User: The target is a DNA-binding phage protein from Pseudomonadota.

Target sequence: MTERVDQFLAVDLETGKAVLRNYINATIGFERLAEETGSLSKSLIRMLSPMGHPTASTLFSVLSTAQKAAGVHLAVAASR

Starting nanobody: QVQLVESGGGLVQAGGSLRLACIASGRTDSINVVAWFRQAPGKEREFVAAILWKFPIAYYGESVKGRFTISRDNAKNTVYLQMNRLKPEDTAVYFCAANVRGLRGIINPPNYDFWGQGTQVTVSS

Predicted starting complex, target first:
């Protein structure tokens, strides 16, 4: 489950950014995440915007931090 | 506008499995996310799991991660919750809920617009 999310995010970085942005908005929000990471919320928002170009490693690190903080785990779902 | 009907609850021994179903009808094209919540006597409603209606992404609460699996069957407008390795602590009324107004705060019950009637799950030791 968790391993499939990592592979899913790595295949298409635009999809990965959108998924992570939606996760953050759905759970803890960018302000809380910025506090947890020592970052500015505007910087995180910009990184995950269509104009941002984060590495896959950065996406996974941000996801890991967000899941710990929110206590909500992201997974790829079966849809049949 | 959207109606949700749960089924599949019941009594099961610890270590056992159950599969809940939530069948959606009405304006189902407006659904953004379907979630399961549970409520044990004397406790607040707890987020269990959620699945996006149009995207293959699911969310799990910490206490059920690795044991419960949420899925959907688009042809049947049905969301399933497969519950494995059940514990007495999982005993609760399980509710499905749908959000139609925007994806925000998926763990918060007030953000869900439509709710099912609930189905009892009892796990005996």
């Amino acid at each position: 489950m968790t391993e499939r999310v990592d592979q899913f995010l790595a295949v298409d970085l635009e999809t990965g950014k959108a998924v992570l942005r939606n996760y953050i908005n759905a759970t803890i929000g960018f302000e809380r995440l910025a506090e947890e990471t020592g970052s500015l919320s505007k910087s995180l928002i910009r990184m995950l915007s269509p104009m941002g170009h984060p590495t896959a490693s950065t996406l996974f690190s941000v996801l890991s931090t967000a899941q710990k903080a929110a206590g909500v785990h992201l997974a790829v779902a079966a849809s049949r | 506008q959207v109606q949700l009907v749960e089924s599949g609850g019941g009594l099961v021994q610890a270590g056992g499995s159950l599969r809940l179903a939530c069948i959606a009808s009405g304006r189902t094209d407006s659904i953004n996310v379907v979630a399961w919540f549970r409520q044990a006597p004397g406790k607040e409603r707890e987020f269990v799991a959620a699945i996006l209606w149009k995207f293959p992404i699911a969310y799990y609460g910490e206490s059920v991660k690795g044991r419960f699996t949420i899925s959907r069957d688009n042809a049947k407008n049905t969301v399933y919750l497969q519950m494995n390795r059940l514990k007495p602590e999982d005993t609760a009324v399980y509710f499905c809920a749908a959000n139609v107004r925007g994806l925000r705060g998926i763990i918060n019950p007030p953000n869900y617009d439509f709710w099912g009637q609930g189905t009892q799950v009892t796990v005996s030791s």

Model: Every structure and change in binding discussed here comes from prediction, not measurement.

User: Numbering each chain sequentially, the first round changes the binder's P to D at position 56 and L to N at position 103. P56 forms a backbone hydrogen bond with target A77, and L103 grazes target A26. What happens?

Model: Predicted affinity falls, so the starting nanobody remains the parent sequence. The variant cannot be placed reliably on the target. Proline's rigidity may support that backbone bond, but the two mutations' effects cannot be separated.

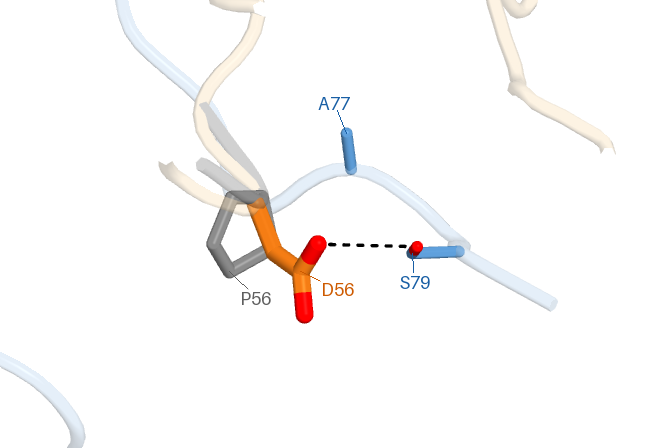
P to D at position 56 near target A77 and S79, with the old side chain gray, the new one orange and target residues blue. Here and below, any dashes link polar atoms that lie close in one sampled model; only those that persist from model to model count as bonds in the text.

User: Next come F to V at position 55, G to D at 102, R to G at 104 and I to L at 106. On the target, F55 touches F8 and V19, G102 has no regular partner, R104 brushes N25 and A26, and I106 rests against A26 and bonds to its backbone.

Model: The combination ranks worse and is dropped. Its binding geometry is uncertain, and no single mutation can be blamed.

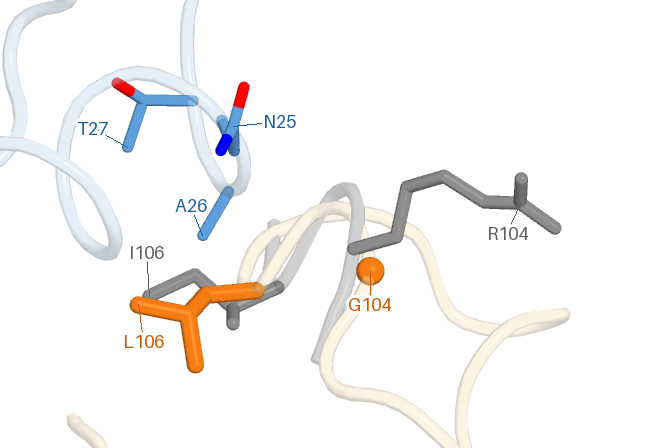
I to L at position 106 and R to G at 104, beside target N25, A26 and T27.

User: What about Y to E at position 59? This CDR2 tyrosine lies against target Y23, V72 and L74.

Model: Predicted affinity is far lower, and the tyrosine stays. No dependable complex emerges, plausibly because burying a carboxylate against this largely nonpolar patch is costly.

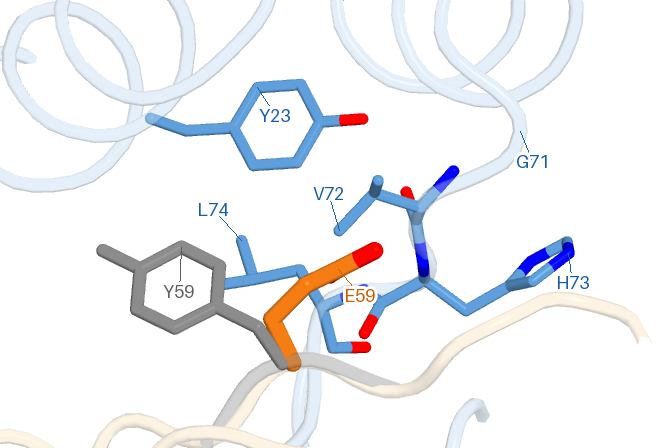
Y to E at position 59, overlaid on the parent's pose near target Y23, V72 and L74.

User: And Y to E at position 59 with L to N at 103, replacing both that tyrosine and the leucine skimming target A26?

Model: This also ranks far worse than the parent sequence, with no trustworthy placement. The glutamate alone could account for the loss.

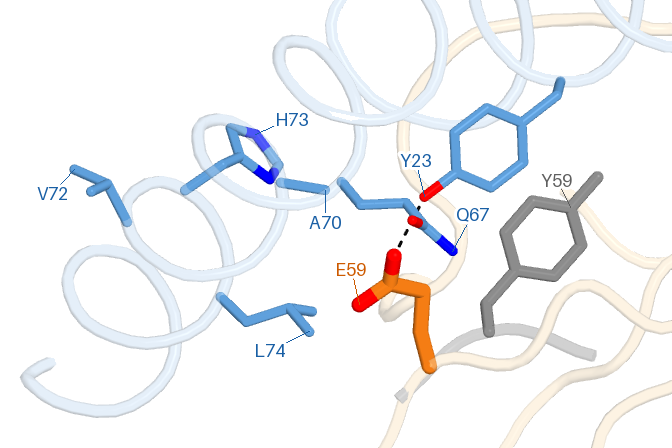
Y to E at position 59, with target Y23, V72 and L74.

User: What does F to E at position 55 do? That CDR2 ring leans on target F8 and V19.

Model: Predicted affinity rises, making this the parent sequence. E55 has no lasting partner, binder I57 loses target L74, and binder R72 loses its backbone bond to target A78. These contacts do not explain the gain.

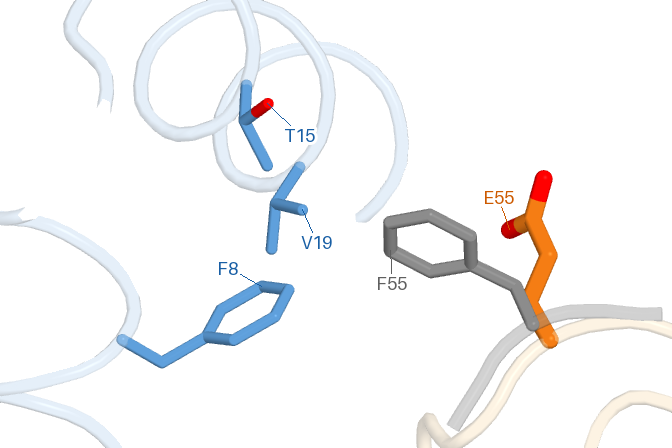
F to E at position 55, near target F8, T15 and V19.

User: How about Y to K at position 59, where the ring meets target Y23, V72 and L74?

Model: By the model, it is much less likely to bind, so Y59 stays. The placement is unreliable, as with glutamate, suggesting that this patch accepts neither charge.

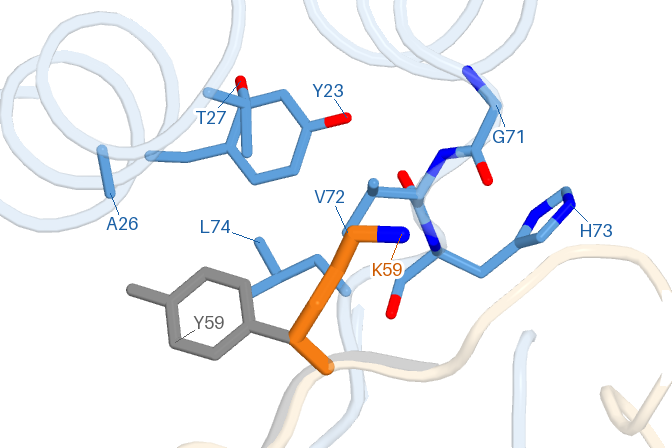
Y to K at position 59, overlaid on the parent's pose beside target Y23, V72 and L74.

User: The next round pairs Y to L at position 59, on that same patch, with G to I at 105. G105, in CDR3, bonds to the backbone of target A26.

Model: Predicted affinity falls steeply and the pair is discarded. The new contacts are uncertain. Leucine may fill the patch less well than a ring, or branched isoleucine may strain the loop.

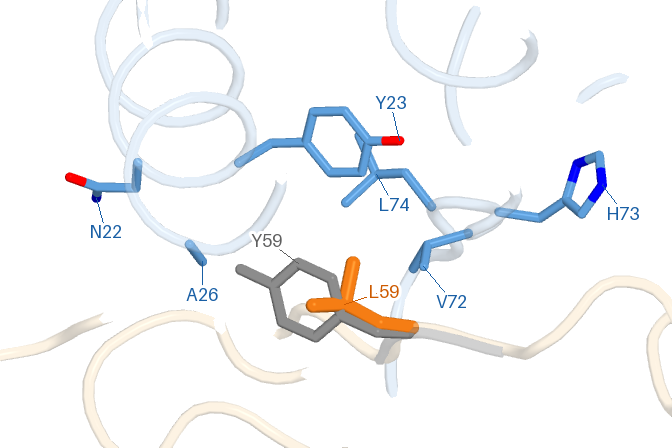
Y to L at position 59, among target Y23, A26, V72 and L74.

User: What of I to R at position 57 with A to Y at 58? I57 touches target V19, while A58 pairs with the backbone of target A75.

Model: The variant ranks far worse, and neither mutation is kept. No convincing complex forms in the model. Charge beside target V19 or added bulk along the paired strands could be responsible.

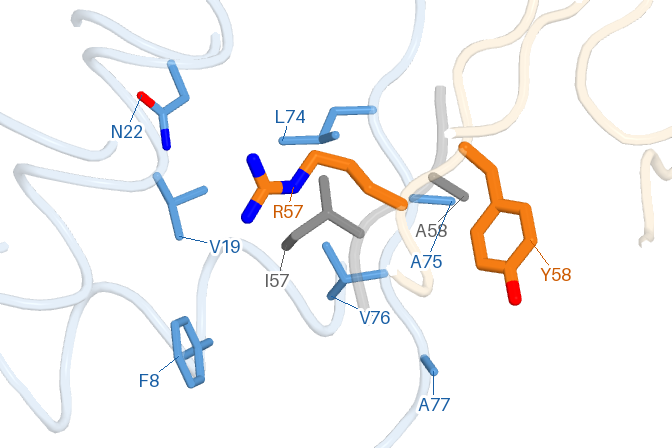
I to R at position 57 and A to Y at 58, near target F8, V19 and A75.

User: Suppose Y to L at position 59 comes with G to N at 105, again replacing the ring on the nonpolar patch and the glycine bonded to target A26.

Model: It is predicted to bind more weakly, so the parent sequence stands. L59 retains target Y23, V72 and L74, while the backbone bond from position 105 shifts to target N25. Binder F47 and I57 gain contacts with target V72 and L74, respectively, and E55 hydrogen-bonds to target N22. Added contacts evidently need not improve the prediction.

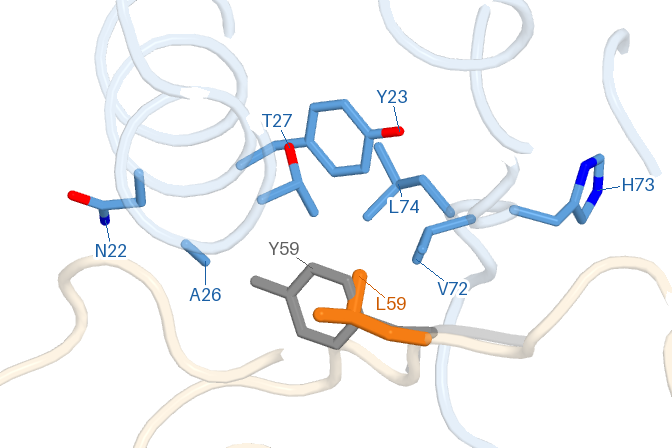
Y to L at position 59, facing target Y23, V72 and L74.

User: And I to F at position 57 alone, where isoleucine touches target V19?

Model: Predicted affinity is essentially unchanged, and I57 stays. The ring reaches target F8, V19 and L74, so there seems to be room for a larger hydrophobic group, without clear benefit.

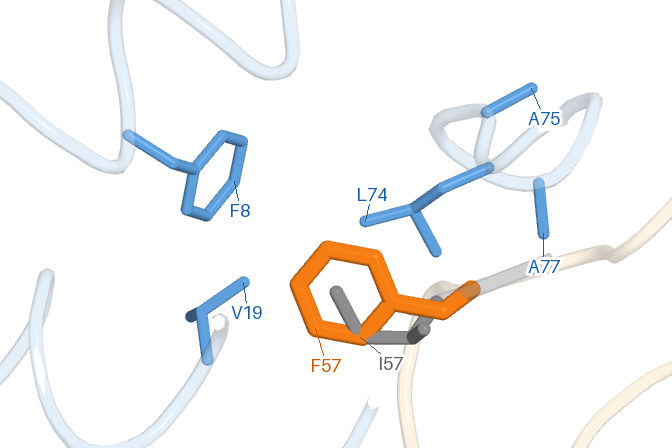
I to F at position 57, beside target F8, V19 and L74.

User: Next are G to D at position 102 and G to Y at 105. G102 has no consistent partner, and G105 has its backbone bond to target A26.

Model: This pair is predicted to bind more tightly and joins the parent sequence. Y105 makes backbone bonds with target N25 and A26 and lies against T27, I28 and G29, while D102 remains unengaged. Covering the end of that target helix plausibly helps, though neither mutation is isolated.

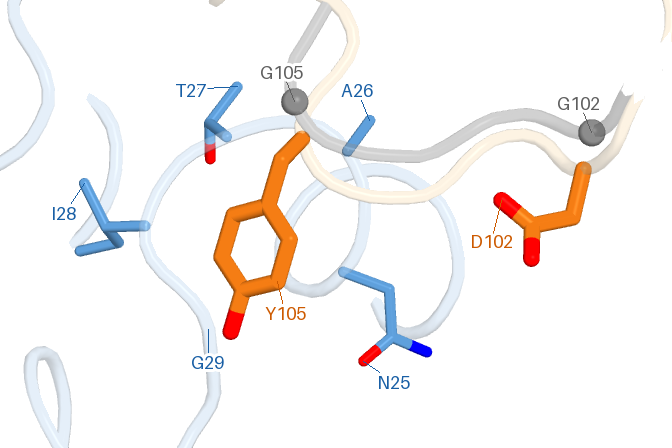
G to Y at position 105 and G to D at 102, with target N25 through G29.

User: What about I to M at position 106 and I to F at 107? I106 touches target A26 and bonds to its backbone, and I107 sits against target T27 and V72.

Model: Predicted affinity is much lower, so both isoleucines remain. M106 still touches target A26 but loses the backbone bond, and Y105 loses its bond to target N25. F107 adds target A26, and CDR2 gains some nonpolar contacts. The new shapes may pull the CDR3 backbone out of alignment.

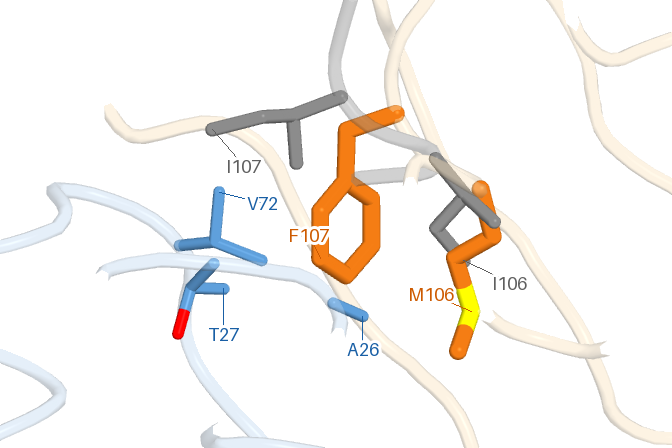
I to M at position 106 and I to F at 107, near target A26, T27 and V72.

User: How does K to R at position 54 fare with I to F at 57? K54 has no persistent contact, and I57 meets target V19.

Model: It ranks about level and is not adopted. R54 stays free, and F57 again reaches target F8, V19 and L74. Binder E62 loses its hydrogen bond and packing with target H73, perhaps offsetting any gain.

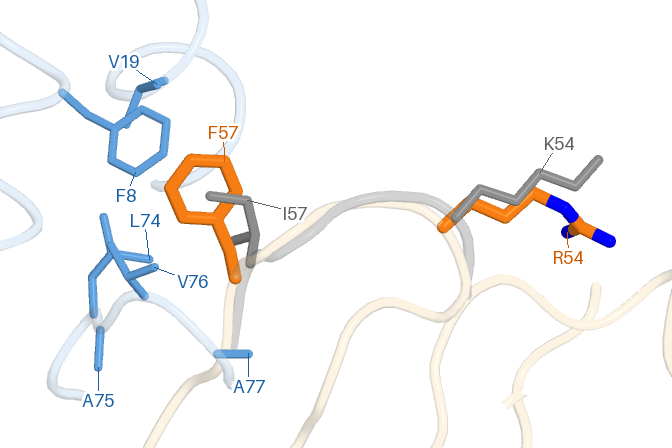
K to R at position 54 and I to F at 57, with target F8, V19 and L74.

User: Then V to T at position 100 and R to M at 104? V100 makes no regular contact, and R104 only brushes target N25 and A26.

Model: The model makes this less likely to bind, leaving the parent sequence in place. Contacts at both positions are much as before and offer no explanation.

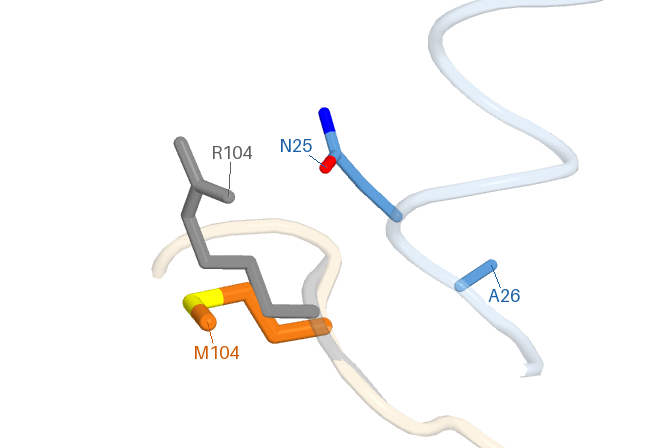
R to M at position 104, beside target N25 and A26.

User: What if R to M at position 104 comes alone, replacing that light touch on target N25 and A26?

Model: Predicted affinity again falls, and the mutation is set aside. M104 settles against target N25, but arginine's charge or polarity may matter more in this sequence.

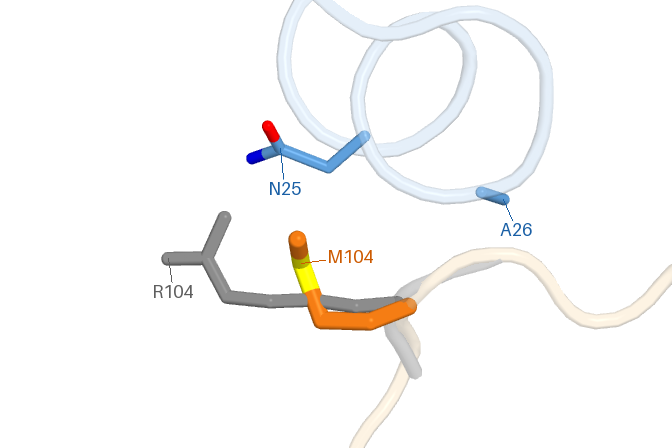
R to M at position 104, near target N25 and A26.

User: Another round combines L to P at position 52, I to F at 57, V to T at 100 and R to M at 104. L52 and V100 lack stable partners, I57 touches target V19, and R104 grazes target N25 and A26.

Model: Predicted affinity is higher, and all four enter the parent sequence. F57 contacts target F8, V19, L74 and V76, and M104 meets target N25, while P52 and T100 stay unengaged. Binder P56, A58 and Y59 gain packing with target F8, A77 and T27, respectively, though E62 lets go of target H73.

The other three mutations bring no gain in earlier rounds, so P52 may shape CDR2 to seat the ring better. It is never tested alone, however.

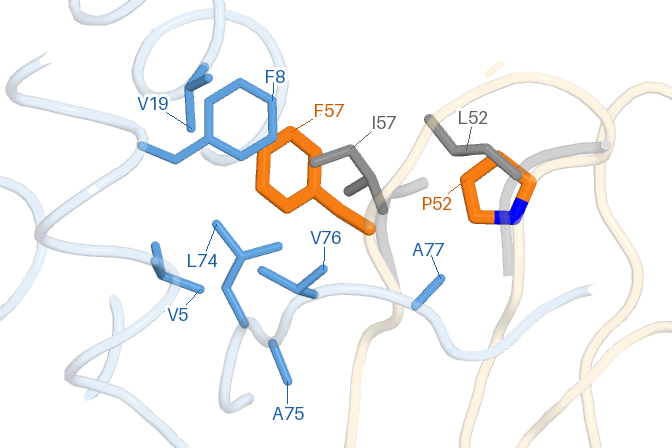
L to P at position 52 and I to F at 57, with target F8, V19, L74 and V76.

User: What about D to F at position 29, a CDR1 residue with no firm target contact?

Model: Predicted affinity holds about steady, and D29 stays. The phenylalanine finds no partner either, probably because it lies too far from the target.

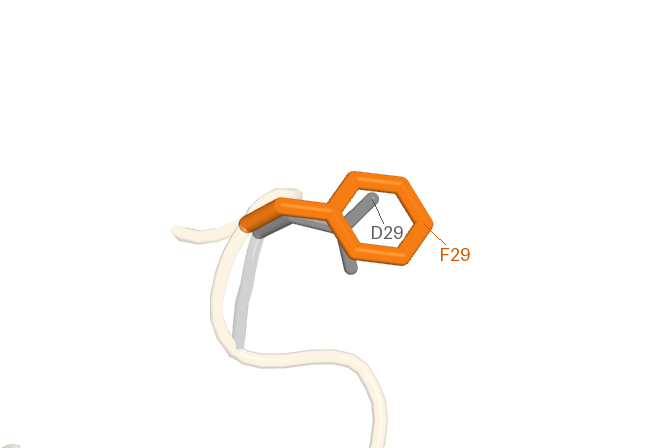
D to F at position 29, with no target residue close enough to draw.

User: And Y to N at position 59 with Y to I at 105? Y59 now touches target Y23, A26, T27, V72 and L74. Y105 makes backbone bonds with target N25 and A26 and covers I28 and G29.

Model: The variant is predicted to bind far more weakly, so both tyrosines stay. It has no reliable placement, plausibly because both loops lose a broad aromatic surface at once.

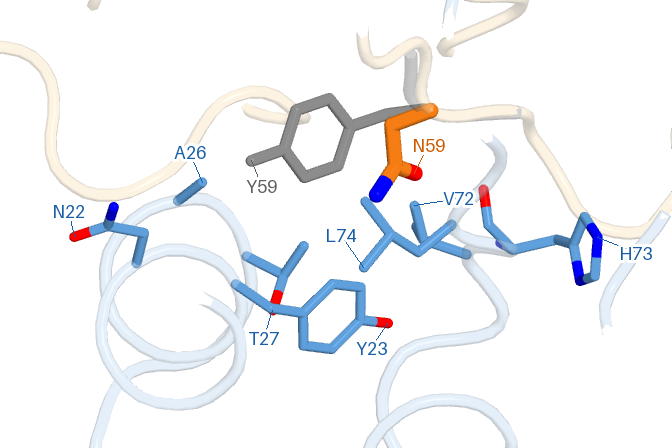
Y to N at position 59, overlaid on the parent's pose near target Y23, T27, V72 and L74.

User: Which design is best overall?

Model: The parent sequence from round sixteen ranks far better than the start, with a moderately confident predicted interface. It carries P52, E55, F57, T100, D102, M104 and Y105.

Final sequence: QVQLVESGGGLVQAGGSLRLACIASGRTDSINVVAWFRQAPGKEREFVAAIPWKEPFAYYGESVKGRFTISRDNAKNTVYLQMNRLKPEDTAVYFCAANTRDLMYIINPPNYDFWGQGTQVTVSS

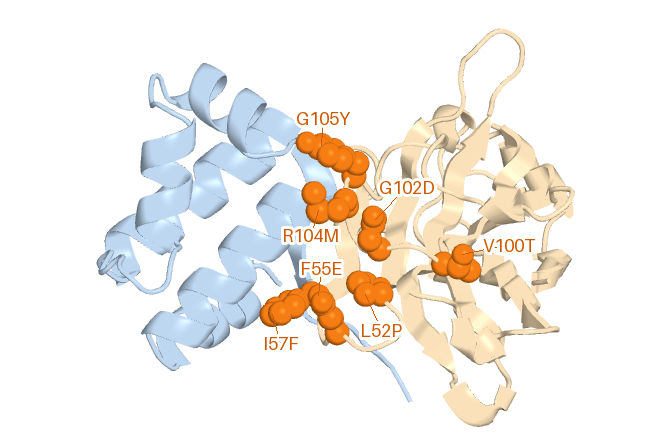
The final complex, with the target pale blue, the binder pale orange and side chains that differ from the start as orange spheres.

User: What does this target want from a binder?

Model: The predictions favor backbone pairing along target G71 to A77, supplied by binder P56, A58, Y60 and E62. Beside it, they favor tyrosine at binder position 59, against target Y23, V72 and L74, and a hydrophobic isoleucine or phenylalanine at 57, facing target V19. In CDR3, they favor backbone bonds to target N25 and A26, with Y105 covering the helix end and isoleucines at 106 and 107.

They argue against replacing Y59, especially with a charge, and against the paired mutations to R57 and Y58 or to M106 and F107. Extra hydrophobic contact is not enough by itself: glutamate ranks above phenylalanine at 55, and M104 lowers predicted affinity alone despite belonging to the best combination.